# Antibody mutations at a helix-and-loop site on a bacterial DUF488 protein

The site on this bacterial DUF488 domain-containing protein posed a mixed chemical problem: an antibody Fv had to accommodate both an arginine-rich loop and a helical surface bearing acidic, polar and nonpolar side chains. All structures and binding outcomes were predictions, with no experimental data behind them.

Target sequence: MTVRIVRLGTPRAADEGLRVGTVRRPPRGVPKSEFASRDFYDVWYPALSPSPELVAQALHATDEKQWRAFVRHFRKEMAEPDASRTLDLLAALSHQTNFSVGCYCEDEARCHRSVLRELLAERGAVID

Starting design: VH: QVQLVQSGAEVKKPGSSVKVSCKASGGTSTHLLIHWVRQAPGQGLEWMGIIFSKYDVAYYNQRFKGRVTITADESTSTAYMELSSLRSEDTAVYYCARNGEDSDNPDIFHVWGQGTLVTVSS VL: DIVMTQTPLSLSVTPGQPASISCRSSQSIDSFEDLYSLHWYLQKPGQSPQLLIYETSNRASGVPDRFSGSGSGTDFTLKISRVEAEDVGVYYCMQFSKGLYTFGQGTKLEIK

Modelled complex:
Amino acid sequence: MTVRIVRLGTPRAADEGLRVGTVRRPPRGVPKSEFASRDFYDVWYPALSPSPELVAQALHATDEKQWRAFVRHFRKEMAEPDASRTLDLLAALSHQTNFSVGCYCEDEARCHRSVLRELLAERGAVID
Amino acid sequence: QVQLVQSGAEVKKPGSSVKVSCKASGGTSTHLLIHWVRQAPGQGLEWMGIIFSKYDVAYYNQRFKGRVTITADESTSTAYMELSSLRSEDTAVYYCARNGEDSDNPDIFHVWGQGTLVTVSS
Amino acid sequence: DIVMTQTPLSLSVTPGQPASISCRSSQSIDSFEDLYSLHWYLQKPGQSPQLLIYETSNRASGVPDRFSGSGSGTDFTLKISRVEAEDVGVYYCMQFSKGLYTFGQGTKLEIK
Repeated sequence: MTVRIVRLGTPRAADEGLRVGTVRRPPRGVPKSEFASRDFYDVWYPALSPSPELVAQALHATDEKQWRAFVRHFRKEMAEPDASRTLDLLAALSHQTNFSVGCYCEDEARCHRSVLRELLAERGAVID
Repeated sequence: QVQLVQSGAEVKKPGSSVKVSCKASGGTSTHLLIHWVRQAPGQGLEWMGIIFSKYDVAYYNQRFKGRVTITADESTSTAYMELSSLRSEDTAVYYCARNGEDSDNPDIFHVWGQGTLVTVSS
Repeated sequence: DIVMTQTPLSLSVTPGQPASISCRSSQSIDSFEDLYSLHWYLQKPGQSPQLLIYETSNRASGVPDRFSGSGSGTDFTLKISRVEAEDVGVYYCMQFSKGLYTFGQGTKLEIK
């Protein structure tokens, strides 16, 4: 059993399980009834996404120093009790069932899902 | 509901600096997210930079690198833009702007200050 | 370098007639999260800019129904179904991309 870190809107793996959208906003111009069938997500969970201000910081980050500042600030947001406990839960669930978490950005290295990968790994998650 | 009120017009000599203030009022948050935009006479709009006071981080348009400093004081709900080494080309109206409180997109300039005319002349 | 090109640069319209302003970006607007990072502002004579349309097609609070926005990719349009005297001013599109906010050069709207 494992958790995958995926780009929302890409084809699903055969055994991917539940796709969790850890994004601030639903996909624009897509009817809610089509979110799952168009491979965006099955469940919307914005509590594991950056605040609007941090999304803006990530988009402004043009060098490694600025990106590391975003990562530091996002880790601080994810240390808040509700987010931290959710990450603990997801890490434990990765041993019991298949599921995925994701965001829209093409490049994982410049997306908050790369930080979620690290946070889940630190909690002992089984990551594919 | 949020309002941005800027400091008054200034006349400066070349080589000096100017510091324009932007006071936010009527909002529910103590954190400031403030953009600065300028407009030379008869010209279009030019973005200068943004500050996120919650994280004490500012980002700048590279066109102004080394000359612009944007700061904020959360205790007075005031943002500042300082432009150094002034030239005649810096004569412009300087605006502050921000997103609306109901918006979760910081890239939208819902609210604008009244503008501050800075005139750089010999 | 991101360039926002507006056409026309100047527009003279008889009251009650429609108007259309184009904005073209030199770069594609990115990703689903930031797909529509294009906004429209109006600067009336002697005033600060004011938001008209955000995220391509959403009217800002208090903006009349005669204003509409549309577009995708690199091509965006602001339409005014029936121009009124209060609509005079300069219209700017703005795009956020790669850490930079870029305005178009502006379109001046006048009444004939």

Residues were numbered sequentially along each chain. Each mutant was made from and compared with the current lead, initially the starting design.

## Heavy-chain F52E

Heavy-chain F52 lay against target E53 and A56. The F52E variant, modelled with the target, was seemingly a weaker binder and was dropped. No reliable pose emerged, but repulsion from target E53 was a plausible cause.

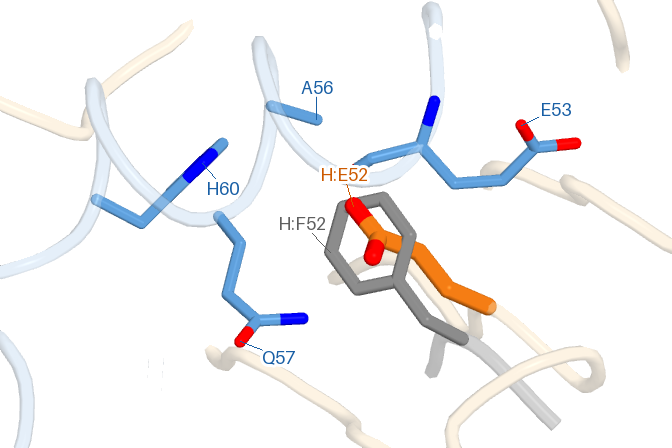
Heavy-chain F52E, old side chain gray and new orange, with target E53, A56, Q57 and H60 in blue. Dashes in these pictures mark polar contacts in a single prediction; the description keeps to bonds found in a majority of the models.

## Heavy-chain L33H + F52H + K54E

Heavy-chain L33 and F52 touched target E53, F52 also met target A56, and K54 had no steady partner. The mutations pushed predicted binding downward and were discarded. The complex could not be modelled confidently, leaving the cause unresolved.

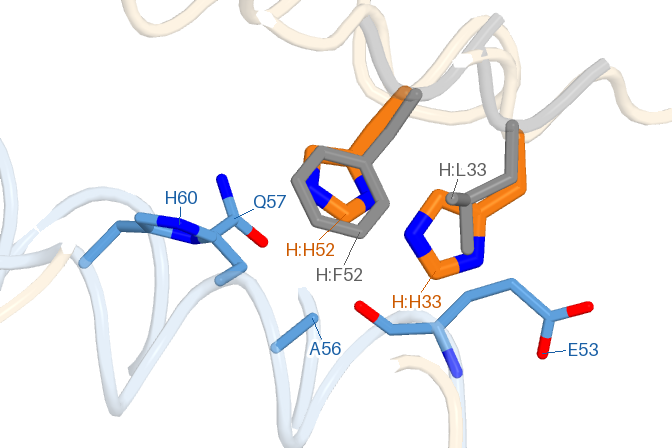
Heavy-chain L33H + F52H with target E53, A56, Q57 and H60.

## Heavy-chain D104Y

Heavy-chain D104 formed salt bridges with target R24 and R25. With D104Y, the predicted association seemed to deteriorate, so aspartate stayed. The pose was uncertain, although losing a negative charge beside arginines probably mattered.

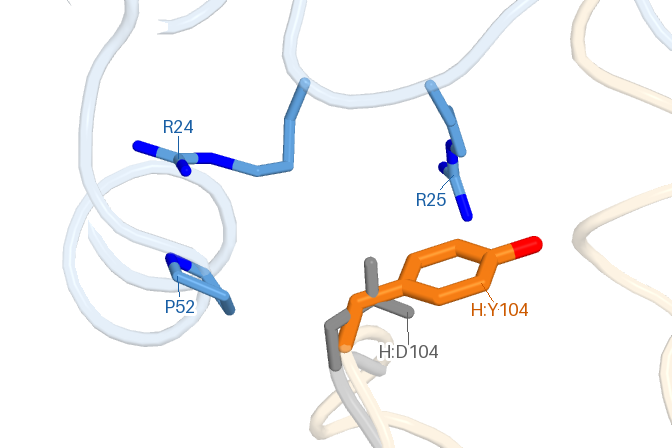
Heavy-chain D104Y with target R24, R25 and P52.

## Heavy-chain F52I + P106L

Heavy-chain F52 contacted target E53 and A56, while P106 contacted target P52 and A56. The computed effect on binding was strongly favorable, and this mutant became the current lead. Isoleucine additionally reached target Q57, and leucine covered target P52 and E53. These aliphatic side chains may have fitted the helix better, but neither was tested alone.

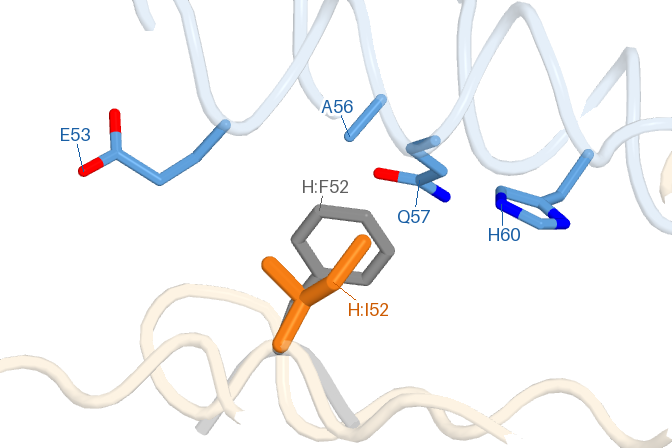
Heavy-chain F52I with target E53, A56, Q57 and H60.

## Light-chain Y36F

Light-chain Y36 rested against target R28. Removing its hydroxyl seemed to help predicted binding, and Y36F was carried forward. Phenylalanine kept the contact, while light-chain D34 gained packing and a hydrogen bond to the target R28 backbone. The benefit may therefore have come from the surrounding loop.

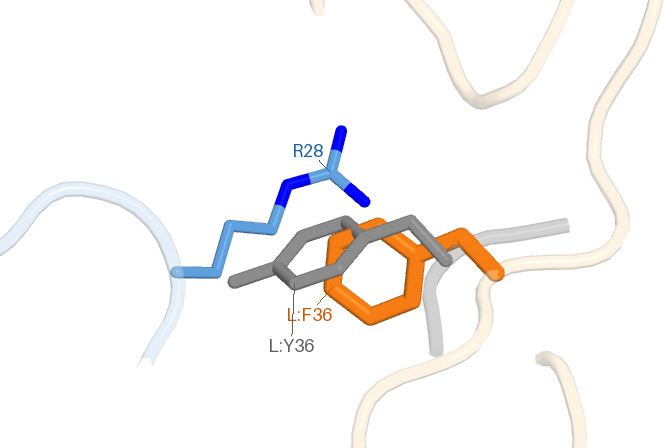
Light-chain Y36F with target R28.

## Light-chain E33I

Light-chain E33 touched target C103 and H112 and hydrogen-bonded to the target Y104 backbone. The modelled E33I variant was seemingly a far weaker binder and was rejected. Isoleucine found no steady partner, and light-chain F32 left target V55 and A58. Losing a polar anchor probably displaced the loop.

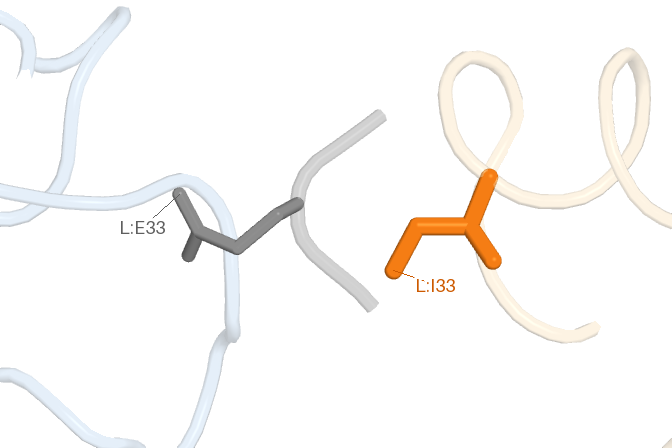
Light-chain E33I, with the old binder overlaid on the new pose and no target residue near enough to draw.

## Heavy-chain Y55H + light-chain L35W

Heavy-chain Y55 contacted target E53, L54 and H73 and hydrogen-bonded to E77; light-chain L35 touched target R25 and V55. The pair pushed predicted binding downward and was dropped. Histidine kept the packing without the hydrogen bond, while the bulkier tryptophan also reached target R24. Either mutation could have been responsible.

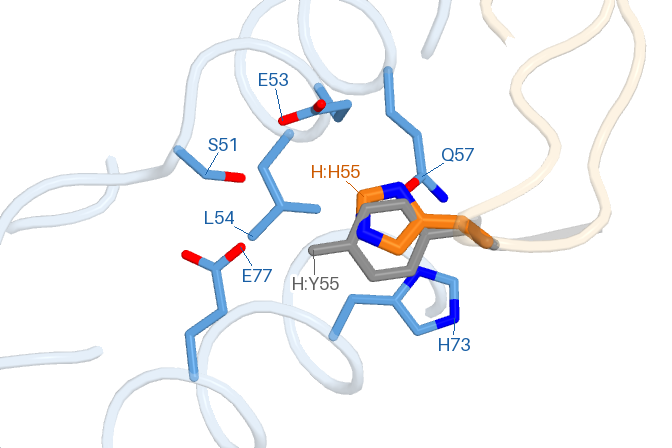
Heavy-chain Y55H with target E53, L54, H73 and E77.

## Light-chain Y101P

Light-chain Y101 packed against and hydrogen-bonded to target H60. With Y101P, the predicted association seemed to improve, making this the current lead. Proline kept only the packing, but heavy-chain Y59 and D104 gained polar contacts with target Q57 and R24, respectively, suggesting an indirect benefit.

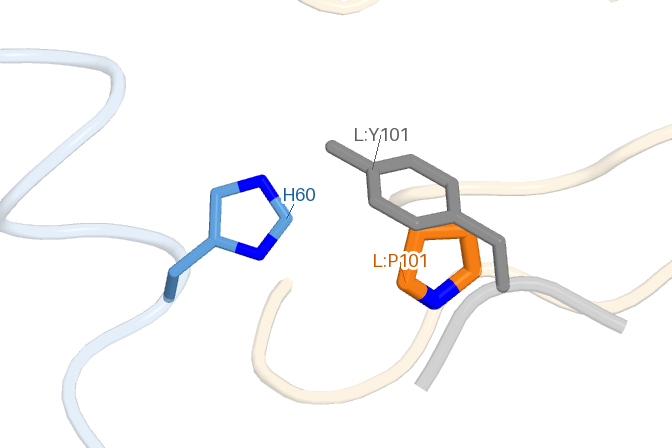
Light-chain Y101P with target H60.

## Heavy-chain D107E + light-chain F36M

Heavy-chain D107 hydrogen-bonded to target H60, and light-chain F36 touched target R28. The computed effect on binding was essentially null, and neither mutation was kept. Both replacements preserved those contacts, plausibly because one remained acidic and the other nonpolar.

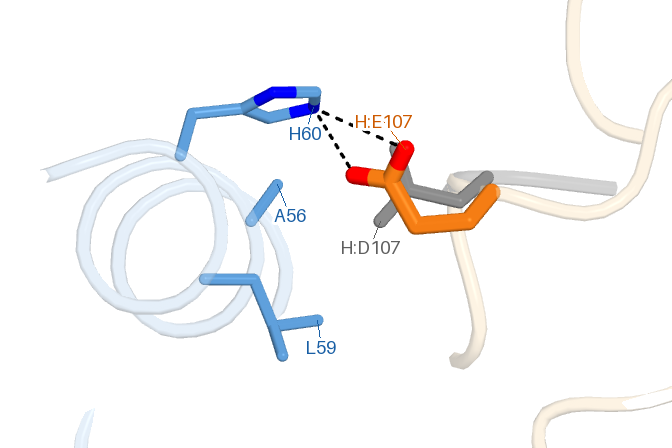
Heavy-chain D107E with target A56, L59 and H60.

## Heavy-chain Y55Q

Heavy-chain Y55 lay against target L54 and H73 and hydrogen-bonded to E77. Y55Q seemed not to matter for predicted binding, so tyrosine stayed. Glutamine kept the packing, reached target Q57 and hydrogen-bonded to H73 instead, which may have compensated.

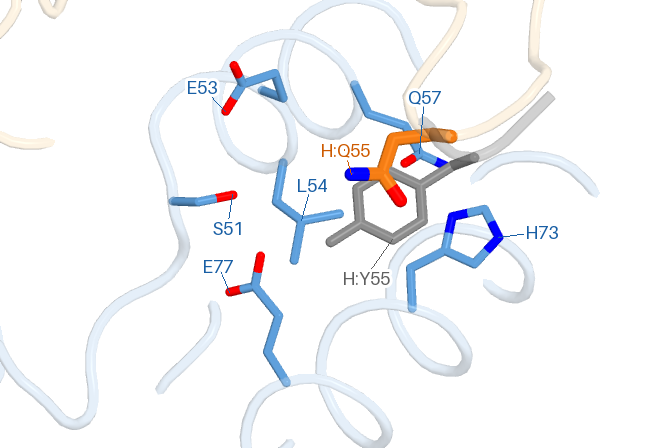
Heavy-chain Y55Q with target L54, Q57, H73 and E77.

## Heavy-chain L106G + light-chain D34G + L35G

Heavy-chain L106 covered target P52 and E53; light-chain L35 touched target R25, while D34 lacked a steady partner. The modelled variant was seemingly a far weaker binder and was rejected. Heavy-chain G106 made no lasting contact, and light-chain G34 and G35 only grazed target Y104 and R28. Lost packing and greater loop flexibility were likely causes.

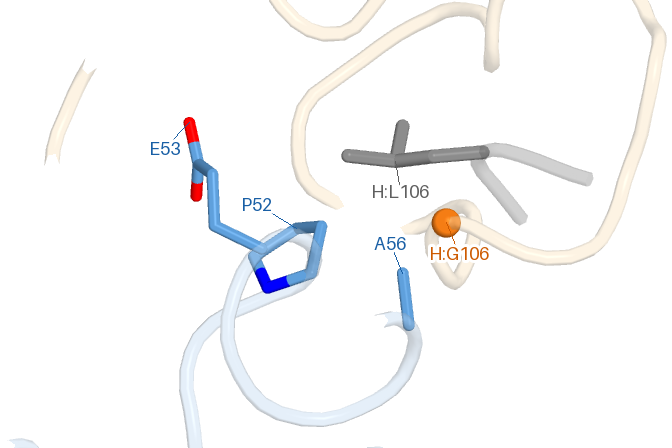
Heavy-chain L106G with target P52, E53 and A56.

## Light-chain E33Y

In the current lead, light-chain E33 touched target Y104. E33Y left predicted binding about where it was and was not adopted. Tyrosine contacted target P50, V55, C105 and H112, hydrogen-bonding to H112. Hydrogen-bonding ability, which isoleucine's side chain lacked, thus appeared more important here than charge.

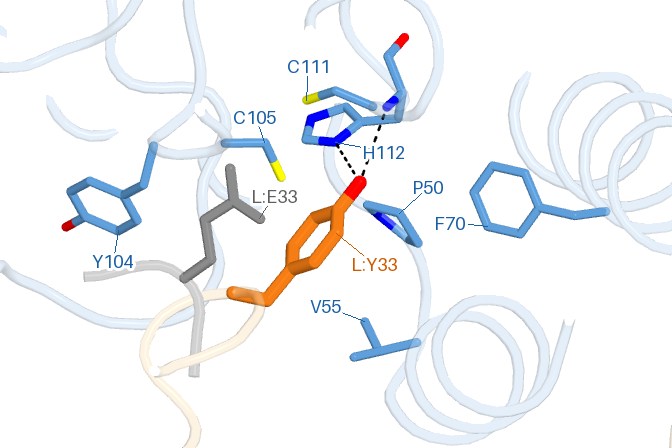
Light-chain E33Y with target P50, V55, Y104, C105 and H112.

## Heavy-chain D104S + light-chain E33D + G99S

Heavy-chain D104 paired with target R24 and R25. Light-chain E33 touched target Y104, and the light-chain G99 backbone hydrogen-bonded to target L59 and H60. With these mutations, the predicted association seemed to deteriorate, and none was kept. Heavy-chain S104 only hydrogen-bonded to target R25; light-chain D33 kept its contact, and S99 disengaged. The lost salt bridges offered one possible explanation.

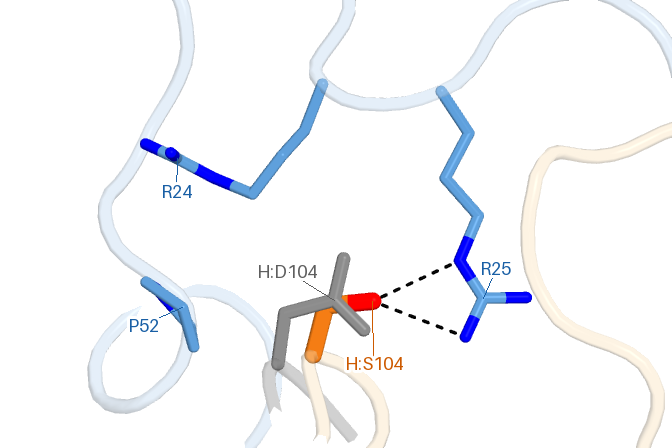
Heavy-chain D104S with target R24, R25 and P52.

## Heavy-chain I52F + light-chain G99S

Heavy-chain I52 touched target A56 and Q57, and light-chain G99 hydrogen-bonded to target L59 and H60. The computed effect on binding was negligible, so the current lead stood. Phenylalanine contacted target E53, A56 and Q57, and serine met target T62. This hinted that heavy-chain P106L mattered more than F52I earlier, although G99S confounded the comparison.

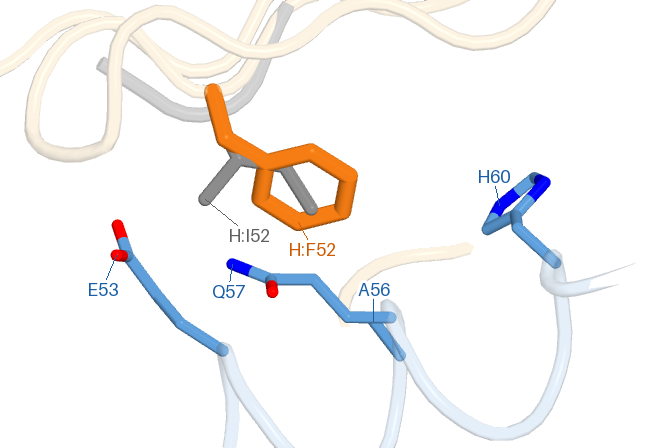
Heavy-chain I52F with target E53, A56, Q57 and H60.

## Heavy-chain K54D

Heavy-chain K54 formed a salt bridge with target E53. Reversing its charge seemed to make little difference to predicted binding, and lysine stayed. Aspartate had no steady partner, but contacts gained elsewhere, including heavy-chain Y55 with target Q57, may have offset the loss.

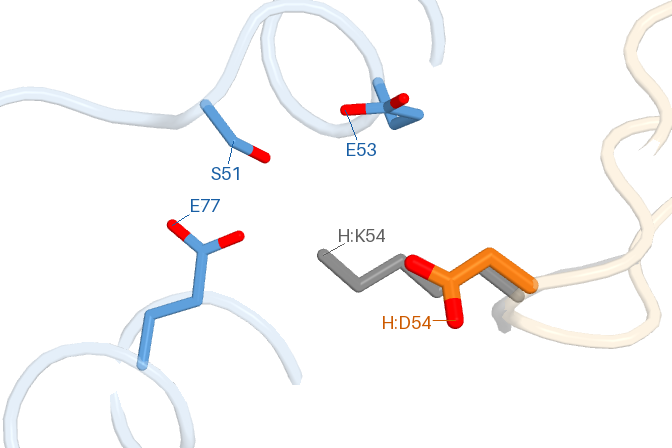
Heavy-chain K54D with target S51, E53 and E77.

## Light-chain F36Y + S37G + T56I

Light-chain F36 rested on target R28, while S37 and T56 made no lasting target contact. The mutations pushed predicted binding upward, and the mutant became the current lead. Tyrosine still met target R28, isoleucine brushed it, and glycine remained unengaged. Light-chain F32 gained contact with target A58, and light-chain E33 with target C103 and the Y104 backbone. The loop may have settled better, though no single mutation could be credited.

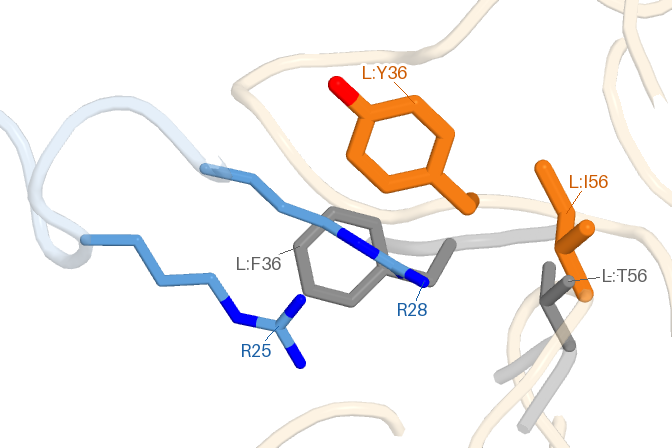
Light-chain F36Y + T56I with target R25 and R28.

## Light-chain L35Y

Light-chain L35 lay against target R25 and V55. The modelled L35Y variant was seemingly no different as a binder, so leucine stayed. Tyrosine kept the same partners, suggesting that either side chain supplied adequate packing.

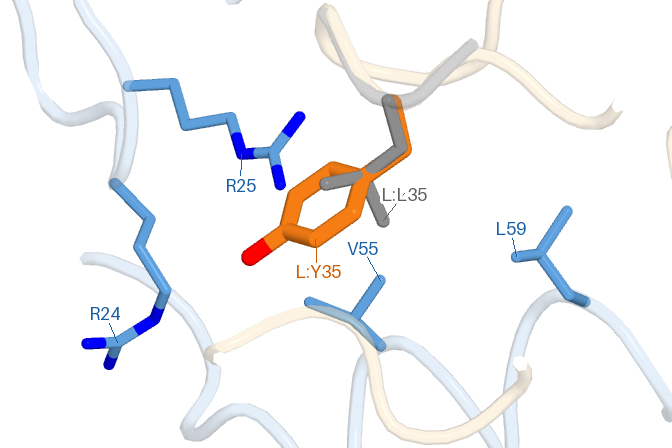
Light-chain L35Y with target R24, R25, V55 and L59.

## The design with heavy-chain F52I + P106L and light-chain S37G + T56I + Y101P

This design, with light-chain Y36 restored, ranked best overall. It was predicted to bind far better than the start, and its interface was modelled with confidence.

Final design: VH: QVQLVQSGAEVKKPGSSVKVSCKASGGTSTHLLIHWVRQAPGQGLEWMGIIISKYDVAYYNQRFKGRVTITADESTSTAYMELSSLRSEDTAVYYCARNGEDSDNLDIFHVWGQGTLVTVSS VL: DIVMTQTPLSLSVTPGQPASISCRSSQSIDSFEDLYGLHWYLQKPGQSPQLLIYEISNRASGVPDRFSGSGSGTDFTLKISRVEAEDVGVYYCMQFSKGLPTFGQGTKLEIK

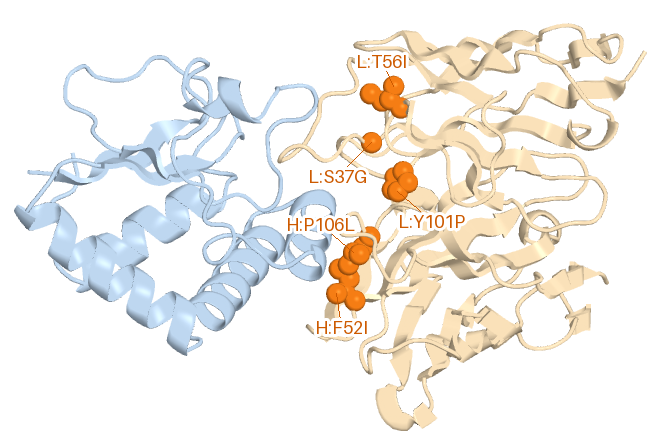
The final complex, target pale blue and binder pale orange, with side chains differing from the start as orange spheres.

## What the predictions favored

Along the target helix from P52 to H60, the predictions favored nonpolar packing: leucine at heavy-chain 106 and isoleucine or phenylalanine at heavy-chain 52. Heavy-chain W47, I50 and Y59 and light-chain F96 and P101 surrounded target H60, with an acidic residue at heavy-chain 107 supplying a hydrogen bond. Heavy-chain 55 accepted tyrosine or glutamine, each able to pack and hydrogen-bond.

At the target's arginine-rich loop, the favored design placed heavy-chain D104 and light-chain E55 as counter-charges, with packing from light-chain 35 (leucine or tyrosine) and 36 (an aromatic residue or methionine). Near target Y104 and H112, light-chain 33 was best served by a long hydrogen-bonding side chain, either glutamate or tyrosine.

The predictions argued against glutamate at heavy-chain 52, removing the charge at heavy-chain 104, isoleucine at light-chain 33, and reducing heavy-chain 106 and light-chain 34 and 35 together to glycine.